# Substitutions in a helical minibinder against a Bacteroidales HU domain protein

The target is an HU domain-containing protein from a Bacteroidales bacterium. Its binding site spans two helices, the loop between them and a neighbouring stretch of strand and loop. The starting design is a 74-residue minibinder that meets this site mainly through helices 1 and 2. All structures and effects on binding are computational predictions, not experimental measurements.

Target sequence: MSIRYIRIMRKISVGATPGEKFLAKIFMGEAYDFNKIAEMIAETSAMSEGDIMSVLKQLEKVISWQLLMGHPVKLGMLGTFYPGISAKAVNTFEEVTPETIRRIYCRFRPSVWLNKELREAKKSIEELDVKGYQPKPVPPTGN

Starting design: DFRLSDEEIERMASAVIKLAEIAADARRRGHPAAPLLDSLARSAFPLVVNLVAESNGPEEGRRQYERIRRAFRQ

Here is the predicted structure of the unmutated complex.
């Protein structure tokens, strides 16, 4: 199991050595939806994909409603969802009203366990012409 | 004003019970995902209980706690 990456070039105009720099960028696959996740779980269970899909849908509702009530939602080894507010600053307590709230949003913080697994993941280069990026020839190594 | 119907409570409680069963099946088969599934089931349990207690009162929350915890005793 490995994280795939590509090599890209960027022009960097700040720092000690401005110019063309080369760095790794993640190569993402397609997102898995609940249908795919239900198929994967069904391989480990006597339950049907339909039953598993029903469980996933109910979990989605419970998580959403708990967040809408203002509670963080901790999902064990995955991480925690946190609700938050973006708002205008005003001069007095009495001026704080629903109209001063710009948006309510949610953030996800991966667990310590998940972050550790990602940090220790093997890295695999993806050499693709498919994305229109052509790796530059590597200069000869020499003194 | 936010109050869950009996049907919604039943669906949520049943989903946690089924999730616990999925985790148990994976564990019995020695599947590598079993610890993650168990962790998810054990996280979903208090979410449902707390939601029910907050929406429909502590008595209903306690009732669902006792019902659902049985799925984790095996």
């Amino acid at each position: 199991m490995s994280i795939r990456y590509i090599r890209i070039m960027r022009k960097i105009s700040v720092g000690a050595t401005p110019g063309e720099k080369f760095l790794a960028k993640i190569f993402m696959g397609e997102a898995y939806d609940f249908n795919k996740i239900a198929e994967m779980i069904a391989e480990t269970s006597a339950m049907s994909e339909g039953d598993i899909m029903s469980v996933l849908k109910q979990l989605e509702k419970v998580i959403s409603w708990q967040l809408l009530m203002g509670h963080p939602v901790k999902l064990g080894m995955l991480g925690t969802f946190y609700p938050g507010i973006s708002a205008k600053a005003v001069n007095t307590f009495e001026e704080v009203t629903p109209e001063t709230i710009r948006r309510i949003y949610c953030r996800f913080r991966p667990s310590v366990w998940l972050n550790k697994e990602l940090r220790e993941a093997k890295k695999s280069i993806e050499e693709l012409d498919v994305k229109g990026y052509q790796p530059k020839p590597v200069p000869p190594t020499g003194n | 004003d936010f109050r869950l119907s009996d049907e919604e409570i039943e669906r949520m409680a049943s989903a946690v019970i089924k999730l616990a069963e999925i985790a148990a099946d994976a564990r019995r088969r020695g599947h590598p995902a079993a610890p993650l599934l168990d962790s998810l089931a054990r996280s979903a349990f208090p979410l449902v209980v707390n939601l029910v207690a907050e929406s429909n009162g502590p008595e209903e929350g306690r009732r669902q706690y006792e019902r659902i915890r049985r799925a984790f005793r095996q």

Substitutions are made in the binder, and each mutant is compared with the current lead, initially the starting design.

## Helix 2 and the hydrophobic face

L47H scores level with the starting design and is not kept. Binder Leu47, in helix 2, packs against target Val62 and Val73. Histidine retains Val73, loses Val62 and hydrogen-bonds to the backbone of target Lys74, so the polar gain may offset the lost packing.

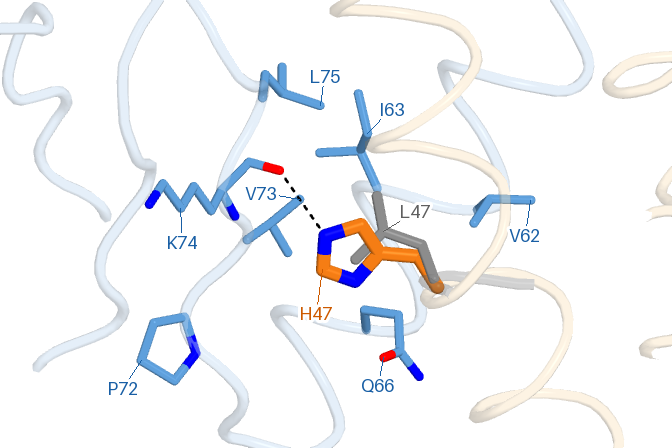
L47H near target Val62, Val73 and Lys74, with the old side chain in gray, the new one in orange and target residues in blue. Each close-up shows one of several predicted models, with close polar atoms joined by dashes; the description keeps to bonds found in a majority of the models.

A44F+S55T scores above the starting design and becomes the current lead. In helix 2, Ala44 only grazes target Leu59, whereas phenylalanine rests against both Leu59 and Val62. Threonine at position 55 turns a marginal contact with target Met69 into packing, while binder Leu40 loses Leu59. Fuller coverage of nonpolar surface is a plausible explanation, but neither substitution is tested alone.

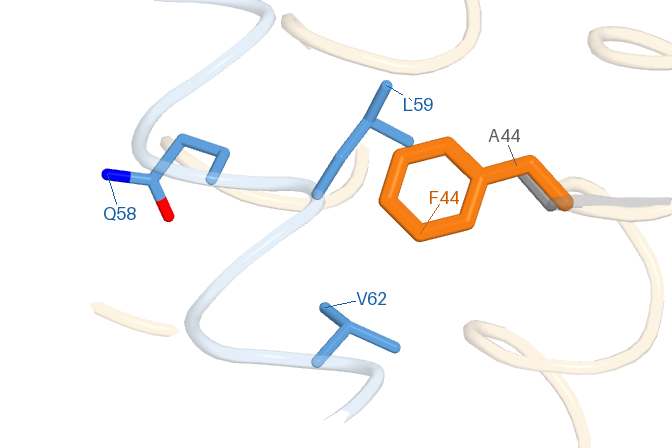
A44F beside target Gln58, Leu59 and Val62.

## The edges of the interface

For D25Y, the predicted effect is negative. Asp25, in binder helix 1, hydrogen-bonds to target Ser45, and tyrosine replaces that bond with packing on Thr44 and Ser45. Binder Leu40 regains target Leu59, but binder Leu19, Ile22 and Arg29 lose their contacts with target Leu59, Ile41 and Thr44, respectively. This polar loop seems to suit a compact hydrogen-bond acceptor better than a bulky ring.

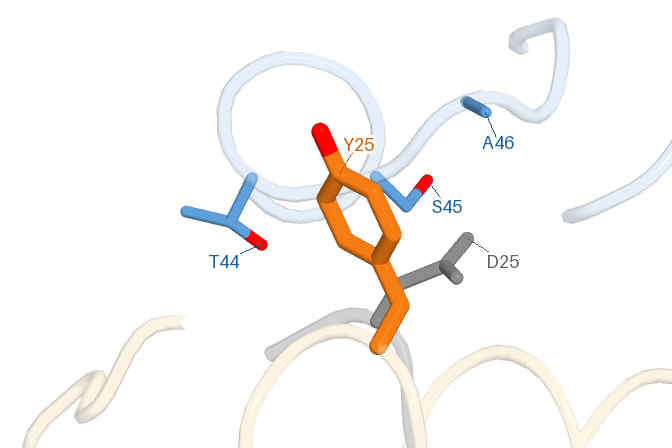
D25Y next to target Thr44, Ser45 and Ala46.

F2L+L36N scores about the same as the current lead and is set aside. Phe2, in the binder's N-terminal loop, only brushes target Trp65, and leucine makes no lasting contact. In helix 2, asparagine at position 36 keeps leucine's contact with target Met77 and also reaches Trp113, which suggests that this position tolerates a polar side chain.

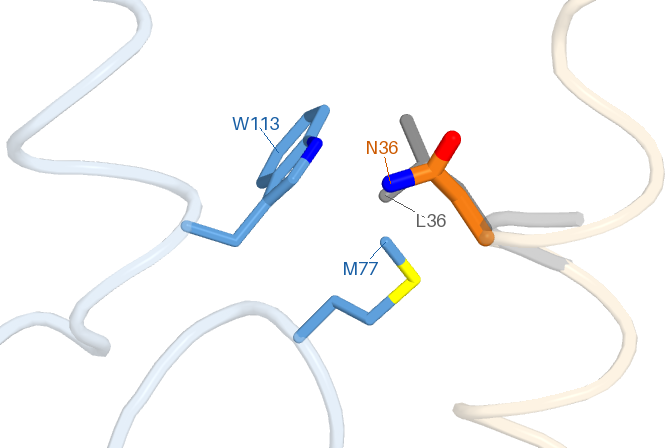
L36N with target Met77 and Trp113.

E54Q also leaves the score essentially unchanged. Glu54, in binder helix 2, packs on target Met69 and His71 and hydrogen-bonds to the latter. Glutamine keeps the bond without the packing, and binder Leu40 picks up target Leu59. The negative charge appears dispensable, and the lead retains glutamate.

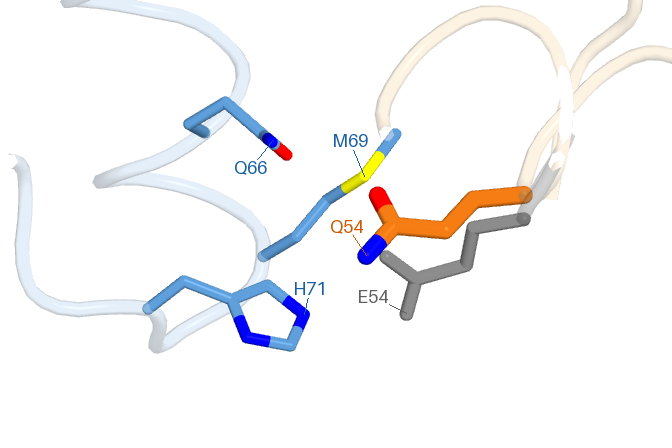
E54Q near target Gln66, Met69 and His71.

F2R+D25P scores below the current lead. Arginine at position 2 lies against target Trp65 more fully than phenylalanine does, but proline at position 25 loses the Ser45 hydrogen bond and has no stable contact. Binder Met12 leaves Trp65, and binder Arg29 trades packing on Ser45 for a bond to the Thr44 backbone. Proline, which can also distort a helix, is the likelier cause, although the pair does not isolate it.

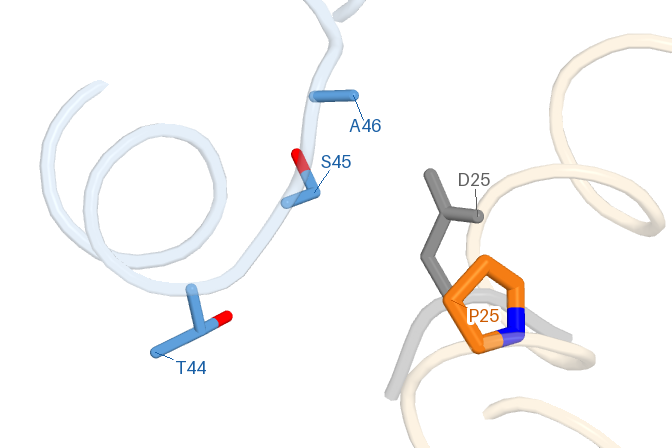
D25P beside target Thr44, Ser45 and Ala46.

The predicted effect of R29E+L40I is negative. Arg29, at the end of binder helix 1, lies along target Thr44 and Ser45, while glutamate scarcely reaches Thr44 and brings a negative charge near target Glu43. In helix 2, isoleucine at position 40 packs on target Leu78 in place of leucine's faint contacts with Leu59 and Leu75. Reduced contact with the loop may explain the result, but either substitution could contribute.

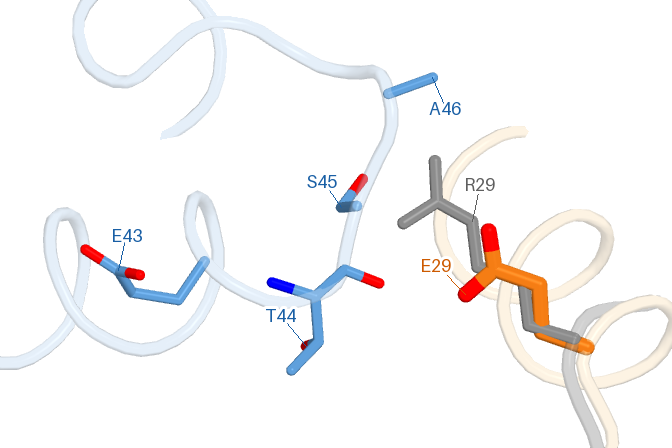
R29E near target Glu43, Thr44, Ser45 and Ala46.

## Helix 1 and the loop that follows

M12S has a positive predicted effect and is carried into the current lead. Met12, in helix 1, packs on target Val62 and Trp65, whereas the much smaller serine hydrogen-bonds to Gln58. Elsewhere, binder Ala15 takes over target Leu59 from Leu19, Leu40 gains target Leu78, and Arg29 bonds to the Thr44 backbone. These shifts suggest that removing bulk lets the helix settle differently, adding to the benefit of the new bond.

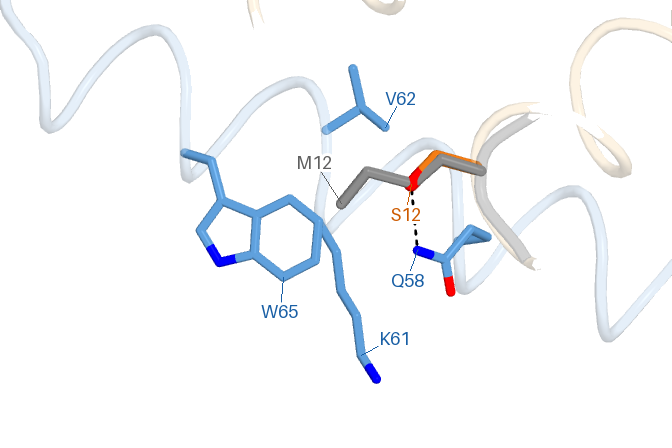
M12S among target Gln58, Lys61, Val62 and Trp65.

E8Q+R29I scores below this lead. In helix 1, glutamine at position 8 packs on target Trp65 just as glutamate does. Isoleucine at position 29 still touches target Thr44 but cannot reproduce arginine's hydrogen bond to its backbone, and binder Asp25 loses its bonds to Ser45 and the Ala46 backbone. Disruption of this polar network is a likely cause, though a cost from E8Q is not excluded.

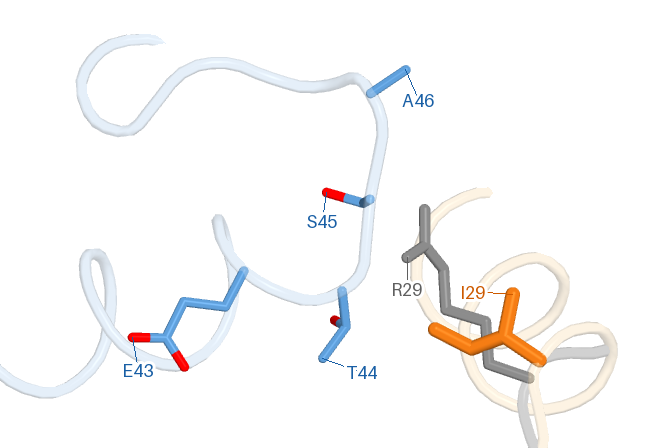
R29I alongside target Glu43, Thr44, Ser45 and Ala46.

H31A scores above the current lead and replaces it. Position 31 lies in the loop after helix 1, where histidine and alanine both pack on target Thr44. With alanine, binder Ala26 forms a backbone-to-backbone hydrogen bond with Thr44, while Arg29 gives up its bond to that residue. The smaller side chain probably lets the two main chains approach more closely.

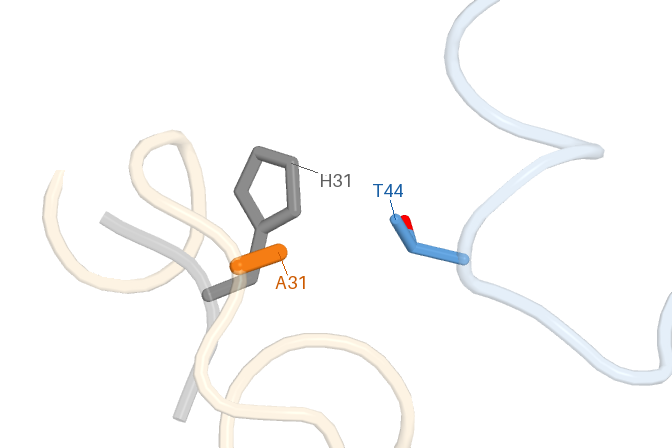
H31A next to target Thr44.

R29K makes no clear difference to the score and is not adopted. In the current lead, Arg29 bonds to the backbone of target Glu43 and packs on Thr44 and Ser45; lysine keeps only the Thr44 contact. That particular bond therefore seems optional, and a long, positively charged side chain may be enough.

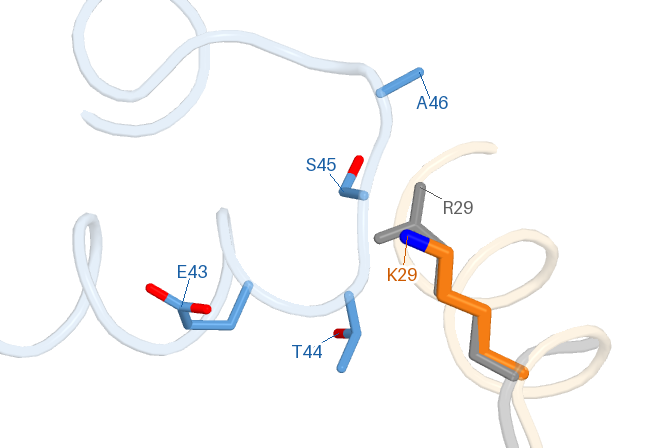
R29K near target Glu43, Thr44, Ser45 and Ala46.

## Helix 3 and the Val62 and Trp65 surface

The predicted effect of R69S is neutral, so the lead stands. Position 69 is in binder helix 3, where neither arginine nor serine makes sustained contact with the target.

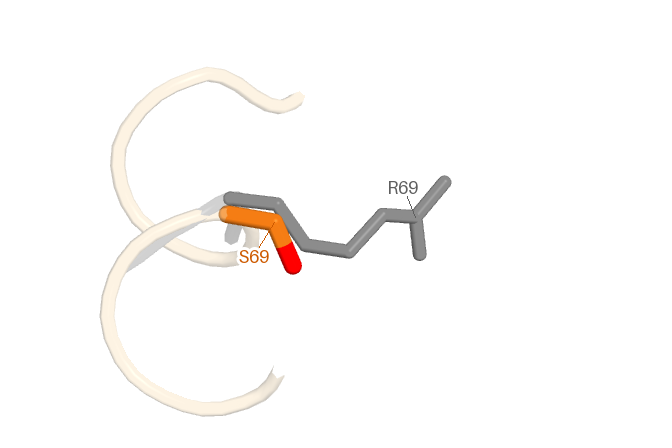
R69S, with no target residue close enough to be drawn.

V48I scores on a par with the current lead and is not kept. Valine and isoleucine at this helix 2 position both pack on target Val62. Binder Leu47 gains contacts with Val62 and Gln66, but this extra packing brings no evident advantage.

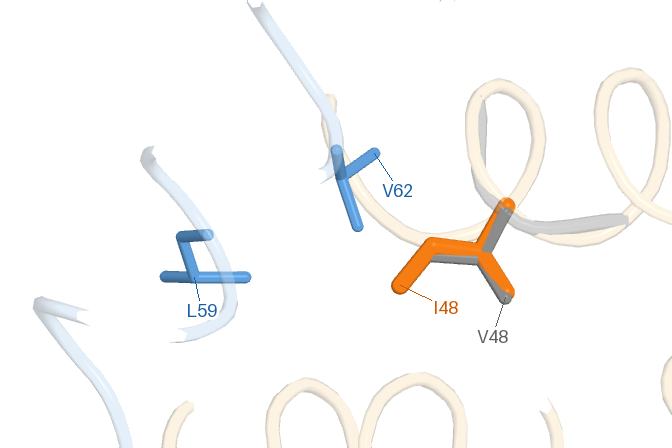
V48I beside target Leu59 and Val62.

With R70K, the score again holds steady and the lead is unchanged. The substitution preserves a positive charge in helix 3, and neither side chain engages the target.

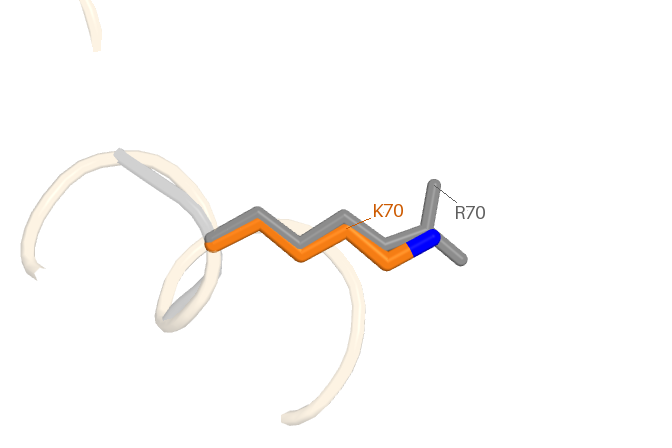
R70K, with no target residue near enough to show.

F2Y is likewise neutral in its predicted effect and is not retained. Binder Phe2 packs on target Trp65 in the current lead, while tyrosine has no persistent contact. Together with the earlier leucine mutant, this suggests that the terminal contact contributes little.

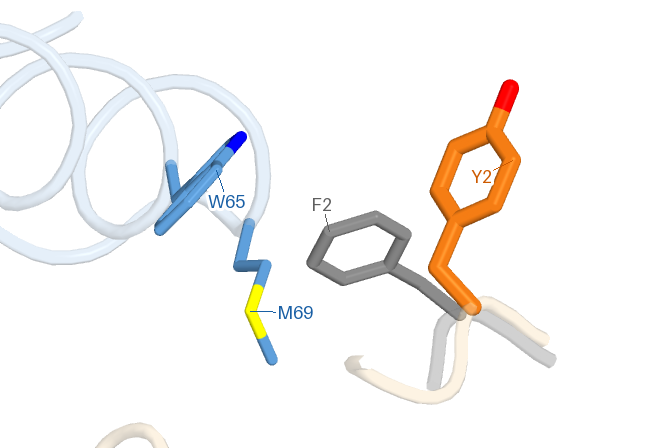
F2Y near target Trp65 and Met69.

## The Met47 and Gly76 to Leu78 loops

E21Q+L40R scores far below the current lead. In the lead, Glu21 of helix 1 skims target Met47, and Leu40 of helix 2 packs on target Leu78. The mutant cannot be placed reliably on the target, so its contacts are unknown. A long, charged arginine facing leucines is the more plausible problem, but the two substitutions are not separated.

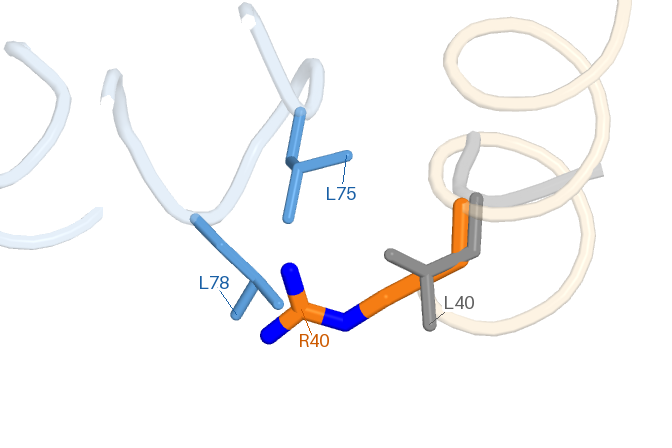
L40R near target Leu75 and Leu78, with the mutant laid onto the earlier design's pose.

For S39Y, the predicted effect is strongly negative. Ser39, in binder helix 2, packs on target Met77 and hydrogen-bonds to its backbone; tyrosine keeps only the packing. More distant contacts also disappear: the bonds from binder Ala26 to target Thr44 and from Arg29 to Glu43, and the packing of binder Phe44 on Val62. The ring may be too large for this close approach, displacing the binder as a whole.

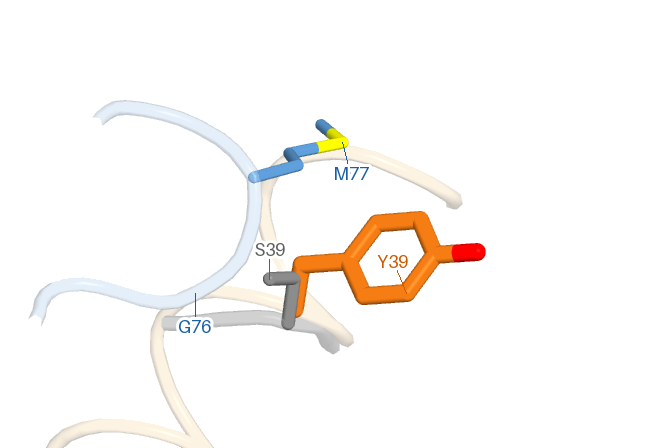
S39Y beside target Gly76 and Met77.

## The final interface

The best design carries M12S+H31A+A44F+S55T. It scores far above the starting design, and its interface is predicted with confidence.

Final design: DFRLSDEEIERSASAVIKLAEIAADARRRGAPAAPLLDSLARSFFPLVVNLVAETNGPEEGRRQYERIRRAFRQ

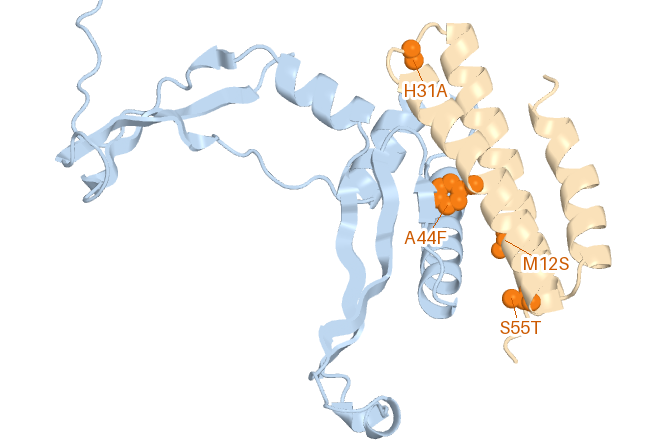
The whole final complex, with the target in pale blue, the binder in pale orange and side chains that differ from the start as orange spheres.

The predictions favor a hydrophobic centre flanked by compact hydrogen-bonding residues. Binder Phe44 covers target Leu59, Val62, Ile63 and Leu75, supported by aliphatic residues at binder positions 40, 48 and 51. Binder Thr55 meets target Met69, though its contribution is not separated from that of Phe44.

Around this centre, the models favor serine at binder position 12 for target Gln58 and serine at 39 for the Met77 backbone. The target's Thr44 to Ala46 loop is matched by aspartate at binder position 25, arginine or lysine at 29, and a small residue at 31. Binder positions 2, 36, 47, 48, 54, 69 and 70 tolerate some variation without a predicted gain.

The predictions argue most clearly against bulky rings at binder positions 25 and 39. Proline at 25, glutamate or isoleucine at 29, and arginine at 40 also appear unfavorable, although that evidence comes only from paired substitutions.